The target is the sulfur carrier protein ThiS from a Pseudomonadota bacterium.

Target sequence: MITVKVNDEAVEVRGNCSIADALILWGYRSVSIAVAINNEFVPRSTYGQHILLANDCVDIVTPVQGG

Starting nanobody, numbered sequentially along the chain: QVQLVESGGGLVQAGGSLRLSCAASGLTSSIAVVGWFRQAPGKEREFVAAIADTGITFYADSVKGRFTISRDNSKNTQYLQMNSLKPEDTAVYYCAAIRYRSGGPPPRYDYWGQGTQVTVSS

Co-folded model of the target and the binder:
Amino acid sequence: MITVKVNDEAVEVRGNCSIADALILWGYRSVSIAVAINNEFVPRSTYGQHILLANDCVDIVTPVQGG
Amino acid sequence: QVQLVESGGGLVQAGGSLRLSCAASGLTSSIAVVGWFRQAPGKEREFVAAIADTGITFYADSVKGRFTISRDNSKNTQYLQMNSLKPEDTAVYYCAAIRYRSGGPPPRYDYWGQGTQVTVSS
């Protein structure tokens, strides 16, 4: 298990967890979600290959910020 | 609003098996992920396993190869098959669920059951 920050909240995820798998585990299913890691946006086409690392700062953003 | 009710806990000898069930009722179409946590006396609650609506499963390293999580959507029920049980698996097991999200920070699990005791004797 590793710890990352997601929108400023500490979250534990398994080691070797991709962005794609983490989004599924966290309940996100919207196609409008964008992800930034350490203040740098990650292309959606790479979510399945991008492995989260301990202490990554993850920002999950939508262009329409609705509840 | 979702209600989760666990069953199937009990006393079993080391090396044995148990199958836990978690029945969901209420607005169950809103559930994206269901999972299990456990808490032994004097310890923090720890993640055990989860299954997403996509069918993808996740396991804690301590239970990989021994535990299998599954879902029966027609019954709004998920199962945890626990094999090769060890005394250190002794804990109260909690069913939990995350509902679908469209944005914002990841929630902690939104819904929790009351727990079912599993005791593994040596």

All structures and binding effects described here are computed predictions, not measurements.

The first variant carries P105D in the binder's CDR3, where the backbone of Pro105 hydrogen-bonds to target Tyr28. Computed binding goes up. Asp105 keeps that bond and adds a backbone bond to target Asn7, while binder Gly104 gains one with the backbone of target Ile60. Proline lacks an amide hydrogen and restricts the chain, so replacing it probably lets the loop satisfy more backbone partners. This variant becomes the parent sequence, against which mutations are compared.

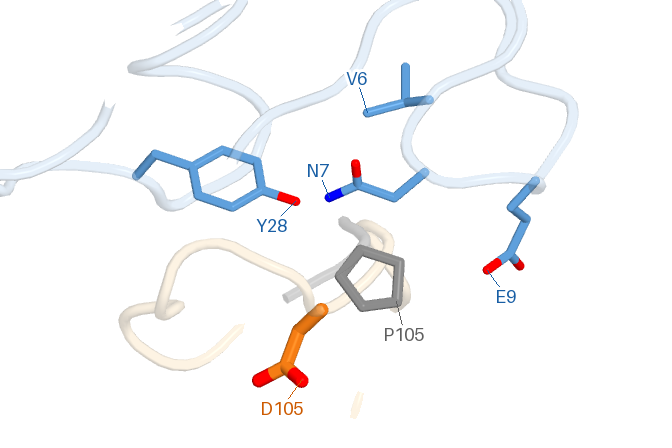
P105D near target Val6, Asn7, Glu9 and Tyr28, with the old side chain gray, the new one orange and target residues blue. Each close-up shows one of several predicted models, with close polar atoms joined by dashes; the description keeps to bonds found in a majority of the models.

Y100G and G103K come next, both in CDR3. Tyr100 lies against target Arg29, and the backbone of Gly103 hydrogen-bonds to target Thr62. The pair is predicted to be severely damaging, and no reliable complex emerges. Losing the aromatic ring or crowding the glycine site could be responsible.

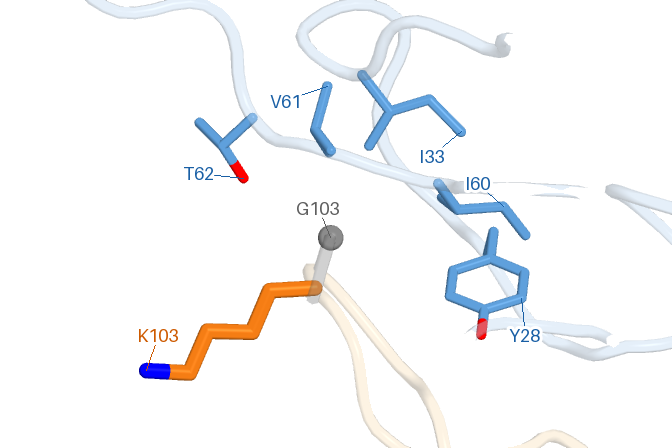
G103K with target Tyr28, Ile33, Ile60, Val61 and Thr62.

Two tryptophans enter with Y59W and I98W. In CDR2, Tyr59 only grazes target Met1; in CDR3, Ile98 rests on target Trp26. This variant is expected to enhance affinity and becomes the parent sequence. Trp98 hydrogen-bonds to the backbone of target Leu25, Trp59 brushes target Arg14, and binder Phe58 gains contact with target Ile24. A closer fit against the target helix may explain the gain, though neither mutation can be credited alone.

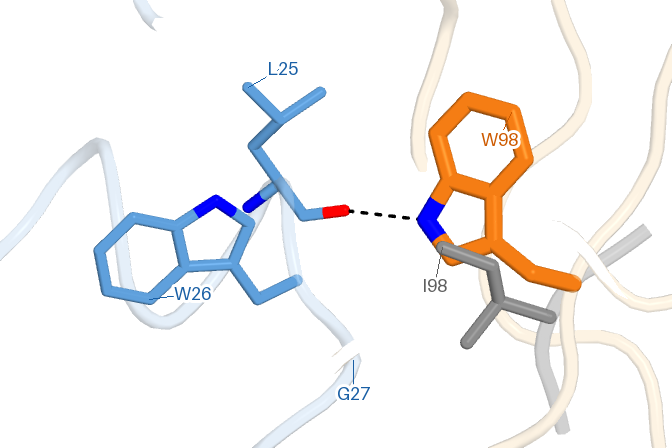
I98W beside target Leu25, Trp26 and Gly27.

R108K exchanges one positive residue for another at a CDR3 position in slight contact with target Glu9. Computed binding falls sharply. Lys108 finds no lasting partner, and binder Ile56 loses its contact with target Ile24. Arginine's broader charged group may help position the binder, but these small contact changes do not account for so large an effect.

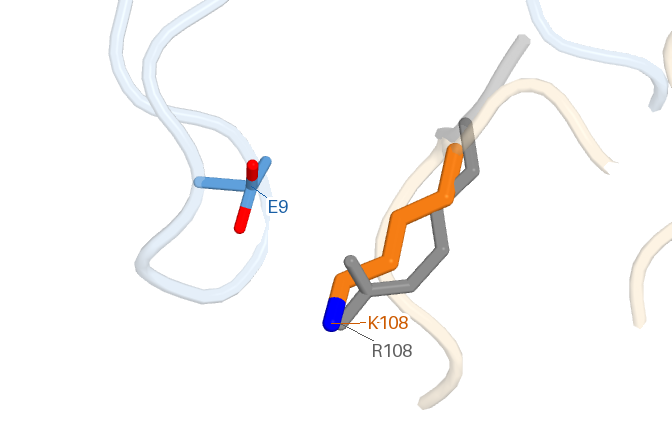
R108K and target Glu9.

F58Y adds a hydroxyl to the CDR2 ring that sits against Asp21, Ile24 and Leu25 of the target helix. It is predicted to weaken binding greatly, leaving the binder without a dependable placement. The hydroxyl may be too bulky here, or may be buried without a hydrogen-bond partner.

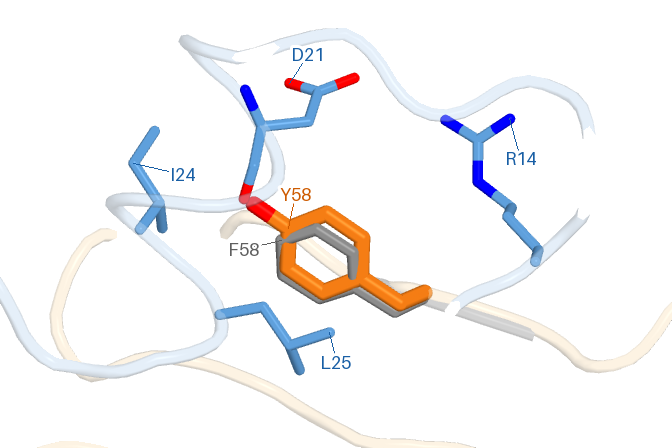
F58Y, overlaid on the parent's pose, with target Arg14, Asp21, Ile24 and Leu25.

The next variant combines I56Y and R101K. Ile56 in CDR2 touches target Ile24, while Arg101 in CDR3 lies along target Gly27 and Tyr28 and shares a backbone hydrogen bond with Gly27. A large reduction in affinity is expected. Yet both new residues keep the old contacts, and binder Pro107 gains one with target Tyr28, so the contacts offer no explanation.

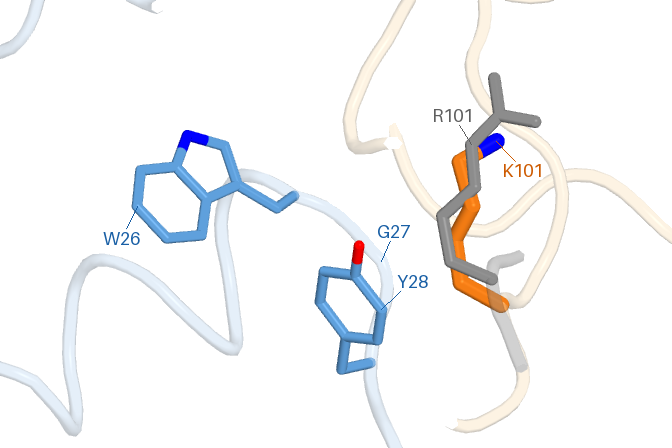
R101K alongside target Trp26, Gly27 and Tyr28.

I56Y is then paired with G103A, altering the binder residue that touches target Ile24 and the glycine bonded to target Thr62. Computed binding drops steeply. Tyr56 retains Ile24 and hydrogen-bonds to target Asp21, and binder Trp98 settles against target Leu25. Ala103 touches target Val61 and Thr62, but its backbone bond is gone. That loss may matter, although Tyr56, common to this variant and the last, is also suspect.

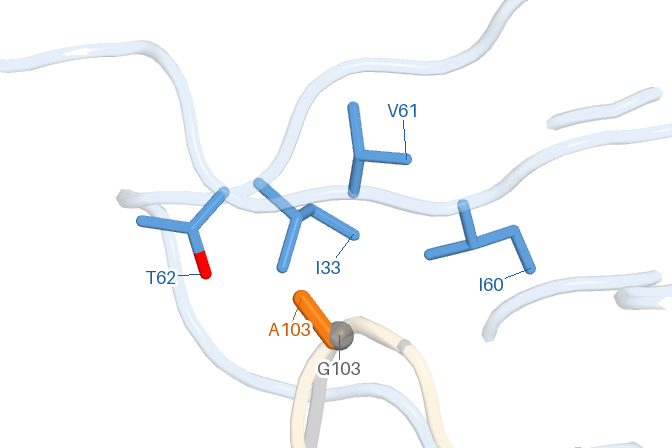
G103A among target Ile33, Ile60, Val61 and Thr62.

Combining F58Y with G103A changes both the binder's ring on the target helix and its glycine at target Thr62. The combination is predicted to be highly damaging and gives no credible binding arrangement. F58Y does this by itself, so little is learned about the alanine.

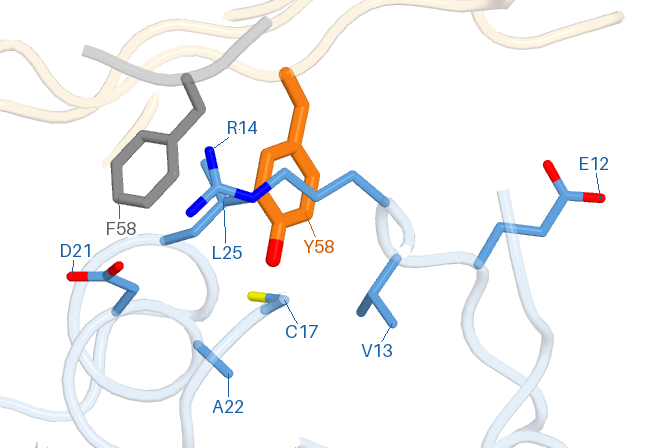
F58Y with nearby target residues, including Arg14, Asp21, Ala22 and Leu25.

W98I and R101K follow. Binder Trp98 hydrogen-bonds to the backbone of target Leu25, and Arg101 runs along target Gly27 and Tyr28. Together the mutations are predicted to strengthen binding, and both pass into the parent sequence. Ile98 returns to target Trp26, Lys101 keeps the arginine's contacts, and binder Ile56 leaves target Ile24. The source of the gain is unclear, but Trp98 is evidently dispensable, and Tyr56 now looks the likelier problem in the earlier I56Y and R101K pair.

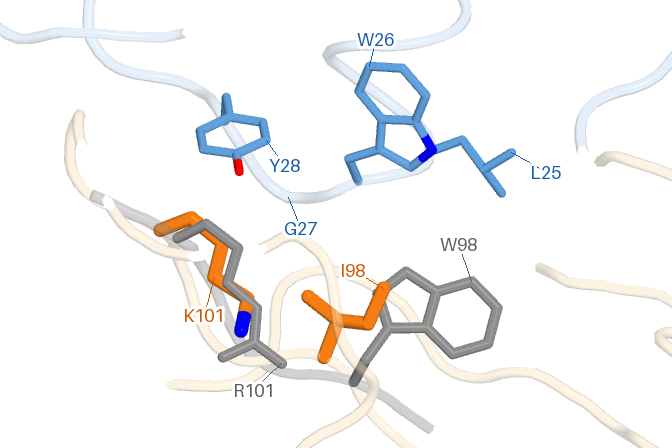
R101K and W98I with target Leu25, Trp26, Gly27 and Tyr28.

I98R and Y100W enlarge the CDR3 residues that meet target Trp26 and Arg29, respectively. They are predicted to be tolerated, with essentially no change, so the parent sequence stays. Arg98 contacts target Leu25 and Trp26 and bonds to the Leu25 backbone, while Trp100 still covers Arg29. However, binder Ala32 loses a backbone hydrogen bond to Arg29, Asp53 loses its salt bridge to the same residue, and Pro107 leaves target Val11. Gains and losses plausibly cancel.

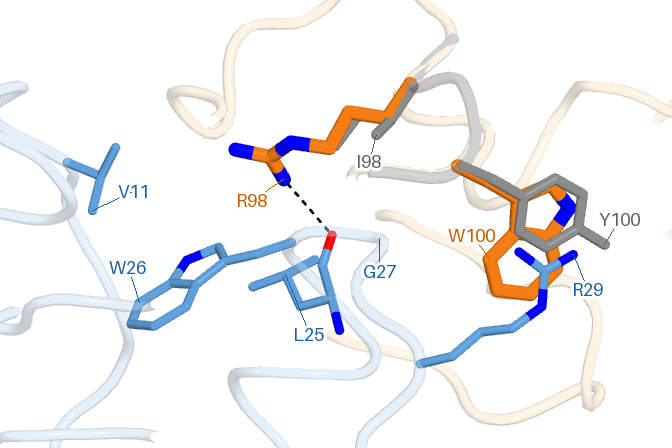
I98R and Y100W with target Val11, Leu25, Trp26, Gly27 and Arg29.

F58L puts a branched aliphatic side chain in place of the binder's ring against target Asp21, Ile24 and Leu25. Computed binding goes down. Leu58 keeps Leu25 and reaches target Arg14 but gives up the other two, while binder Thr54 and Ile56 gain contacts with the helix. Hydrophobicity alone seems insufficient, and phenylalanine's flat shape probably fits this surface better.

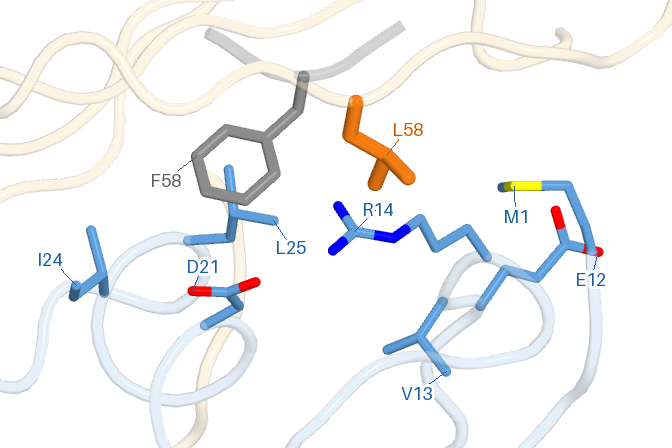
F58L with surrounding target residues, including Arg14, Asp21, Ile24 and Leu25.

In CDR3, S102G and G103R replace a serine that skims target Tyr28 and Thr62 and the glycine bonded to Thr62. This variant is expected to reduce affinity substantially. Gly102 only brushes Tyr28, Arg103 touches Thr62 without the backbone bond, and binder Gly104 loses its bond to target Ile60. A side chain at 103 may push the loop away from its backbone partners, which would fit the lysine and alanine results, though each comes with a second mutation.

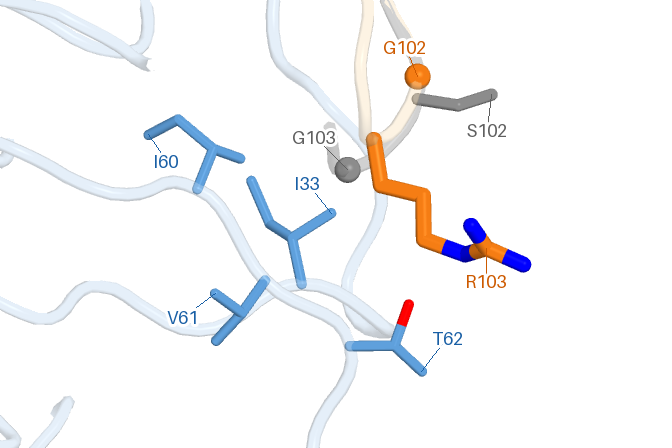
G103R and S102G near target Ile33, Ile60, Val61 and Thr62.

D53R and R108S alter two salt bridges in the current parent sequence: CDR2 Asp53 with target Arg29, and CDR3 Arg108 with target Glu9. The pair is predicted to weaken binding. Arg53 has no consistent partner, Ser108 scarcely reaches Glu9, and binder Ala32 loses its bond to Arg29. Lost charge pairing is a likely cause, perhaps with repulsion between Arg53 and Arg29.

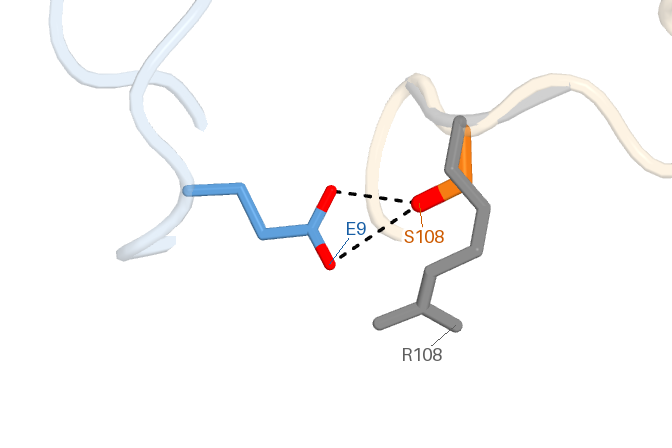
R108S and target Glu9.

S102D and P106I change the CDR3 serine lightly touching target Tyr28 and Thr62 and the proline resting on target Glu9. This pair is predicted to be advantageous and becomes the parent sequence. Both new residues keep the same partners, binder Ala32 gains contact with target Gly27, and Arg108 loses its salt bridge to Glu9. Removing the proline may let the loop settle better, but the contacts do not clearly explain the gain.

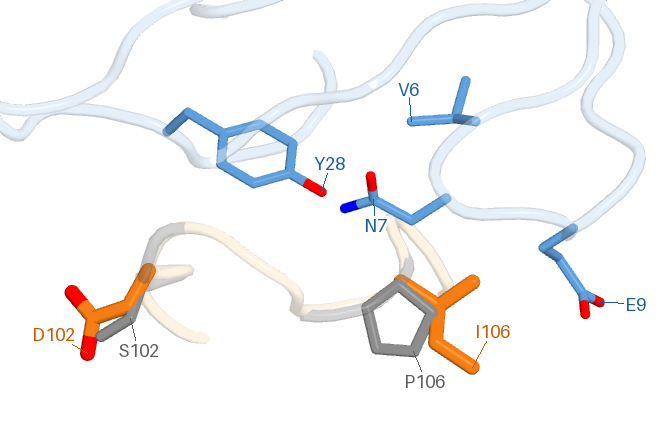
P106I and S102D with target Val6, Asn7, Glu9 and Tyr28.

Bulkier side chains arrive with A52R and D105Y. Ala52 in CDR2 lies just within reach of target Ile24 and Arg29, and the backbone of Asp105 bonds to target Asn7 and Tyr28. Computed binding plummets, and the complex cannot be modelled with confidence. Arg52 might crowd or repel Arg29, or Tyr105 might distort CDR3.

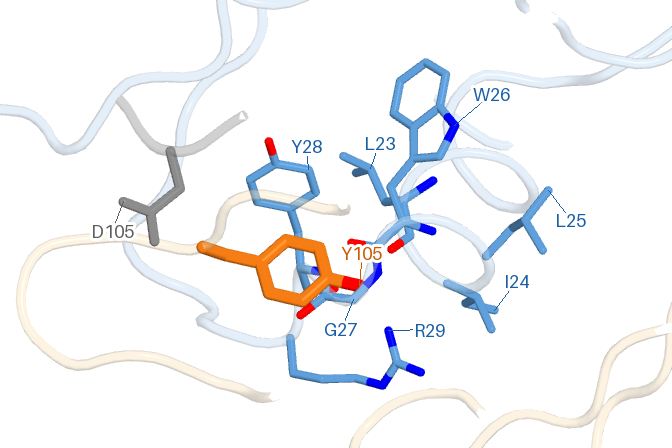
D105Y, overlaid on the parent's pose, with target residues Leu23 through Arg29.

D53M and F58L replace the binder's salt-bridge partner for target Arg29 and its ring on the target helix. Affinity is expected to decline. Met53 makes no stable contact, and binder Ala32 loses its bond to Arg29. Leu58 again shifts to target Arg14 and Leu25, with binder Thr54 and Ile56 meeting the helix. F58L alone fares similarly, leaving the cost of losing Asp53 uncertain.

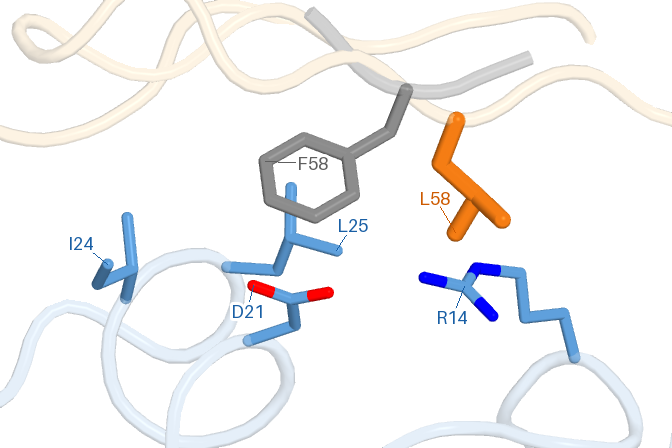
F58L beside target Arg14, Asp21, Ile24 and Leu25.

I106P and P107R alter neighbors in CDR3. Ile106 touches target Glu9, and Pro107 nestles among target Val6, Val11, Trp26 and Tyr28. The variant is predicted to weaken binding drastically and has no well-defined position on the target. Earlier parents accommodate Pro106, so suspicion falls on placing a long, charged arginine in a hydrophobic site.

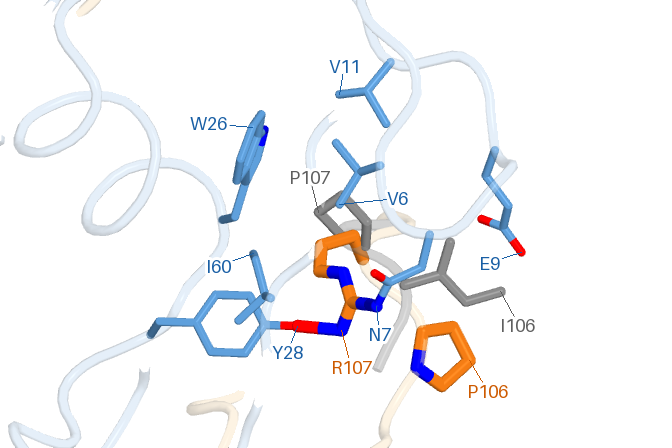
P107R and I106P with target residues including Val6, Glu9, Val11, Trp26 and Tyr28.

F58Y joins P107R in the next variant, changing the binder's contacts with both the target helix and the cluster of valines and aromatic rings. A major loss of affinity is expected, again without a trustworthy complex. Since F58Y is disruptive alone, the arginine's contribution cannot be separated.

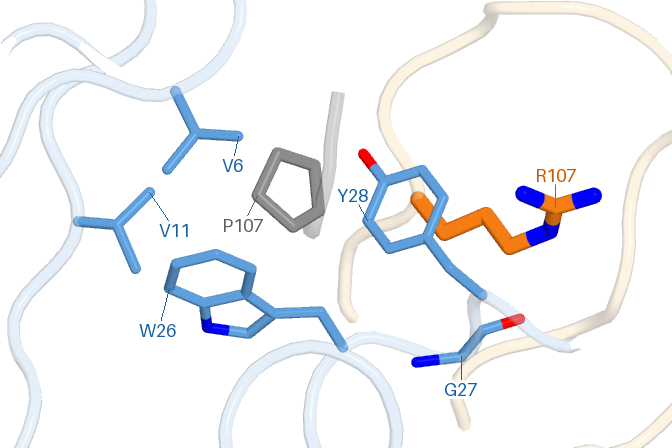
P107R, overlaid on the parent's pose, with target Val6, Val11, Trp26, Gly27 and Tyr28.

P107E places a negative charge where the binder's proline meets target Val6, Val11, Trp26 and Tyr28. This single mutation is predicted to be severely damaging, and no convincing docked structure results. Together with the arginine variants, it suggests that the site needs a compact nonpolar residue, or proline's rigid backbone, and suits neither charge.

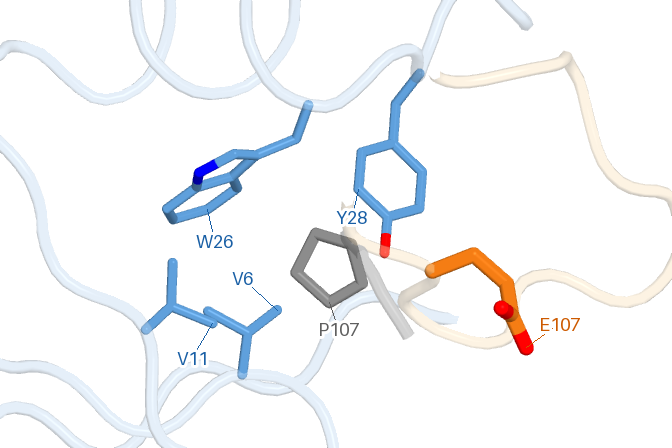
P107E, overlaid on the parent's pose, with target Val6, Val11, Trp26 and Tyr28.

The best design overall is the parent sequence established by S102D and P106I, which also carries Y59W, R101K and P105D. Its computed binding is far better than that of the starting nanobody, although the modelled interface is only moderately certain.

Final sequence: QVQLVESGGGLVQAGGSLRLSCAASGLTSSIAVVGWFRQAPGKEREFVAAIADTGITFWADSVKGRFTISRDNSKNTQYLQMNSLKPEDTAVYYCAAIRYKDGGDIPRYDYWGQGTQVTVSS

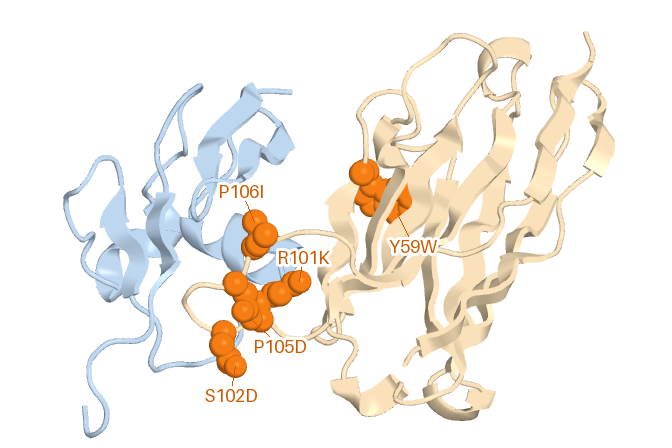
The whole final complex, with the target pale blue, the binder pale orange and side chains that differ from the start as orange spheres.

The predictions favor a binder with two nonpolar anchors: Phe58 against target Asp21, Ile24 and Leu25, and Pro107 among target Val6, Val11, Trp26 and Tyr28. Binder Val33 and Ile98 extend the hydrophobic contact over target Leu25 and Trp26. They also favor a CDR3 that offers its backbone for hydrogen bonds, from Lys101 to target Gly27, Gly103 to Thr62, Gly104 to Ile60, and Asp105 to Asn7 and Tyr28. Target Arg29 is met by the binder's aromatic residue at 100, acidic Asp53 and the backbone of Ala32, although the salt bridge can be lost without a net predicted cost.

The clearest changes to avoid, each predicted to weaken binding on its own, are tyrosine or leucine at binder position 58, glutamate at 107 and lysine at 108. Paired mutations also argue, less firmly, against arginine at 107, tyrosine at 56 and any side chain at 103.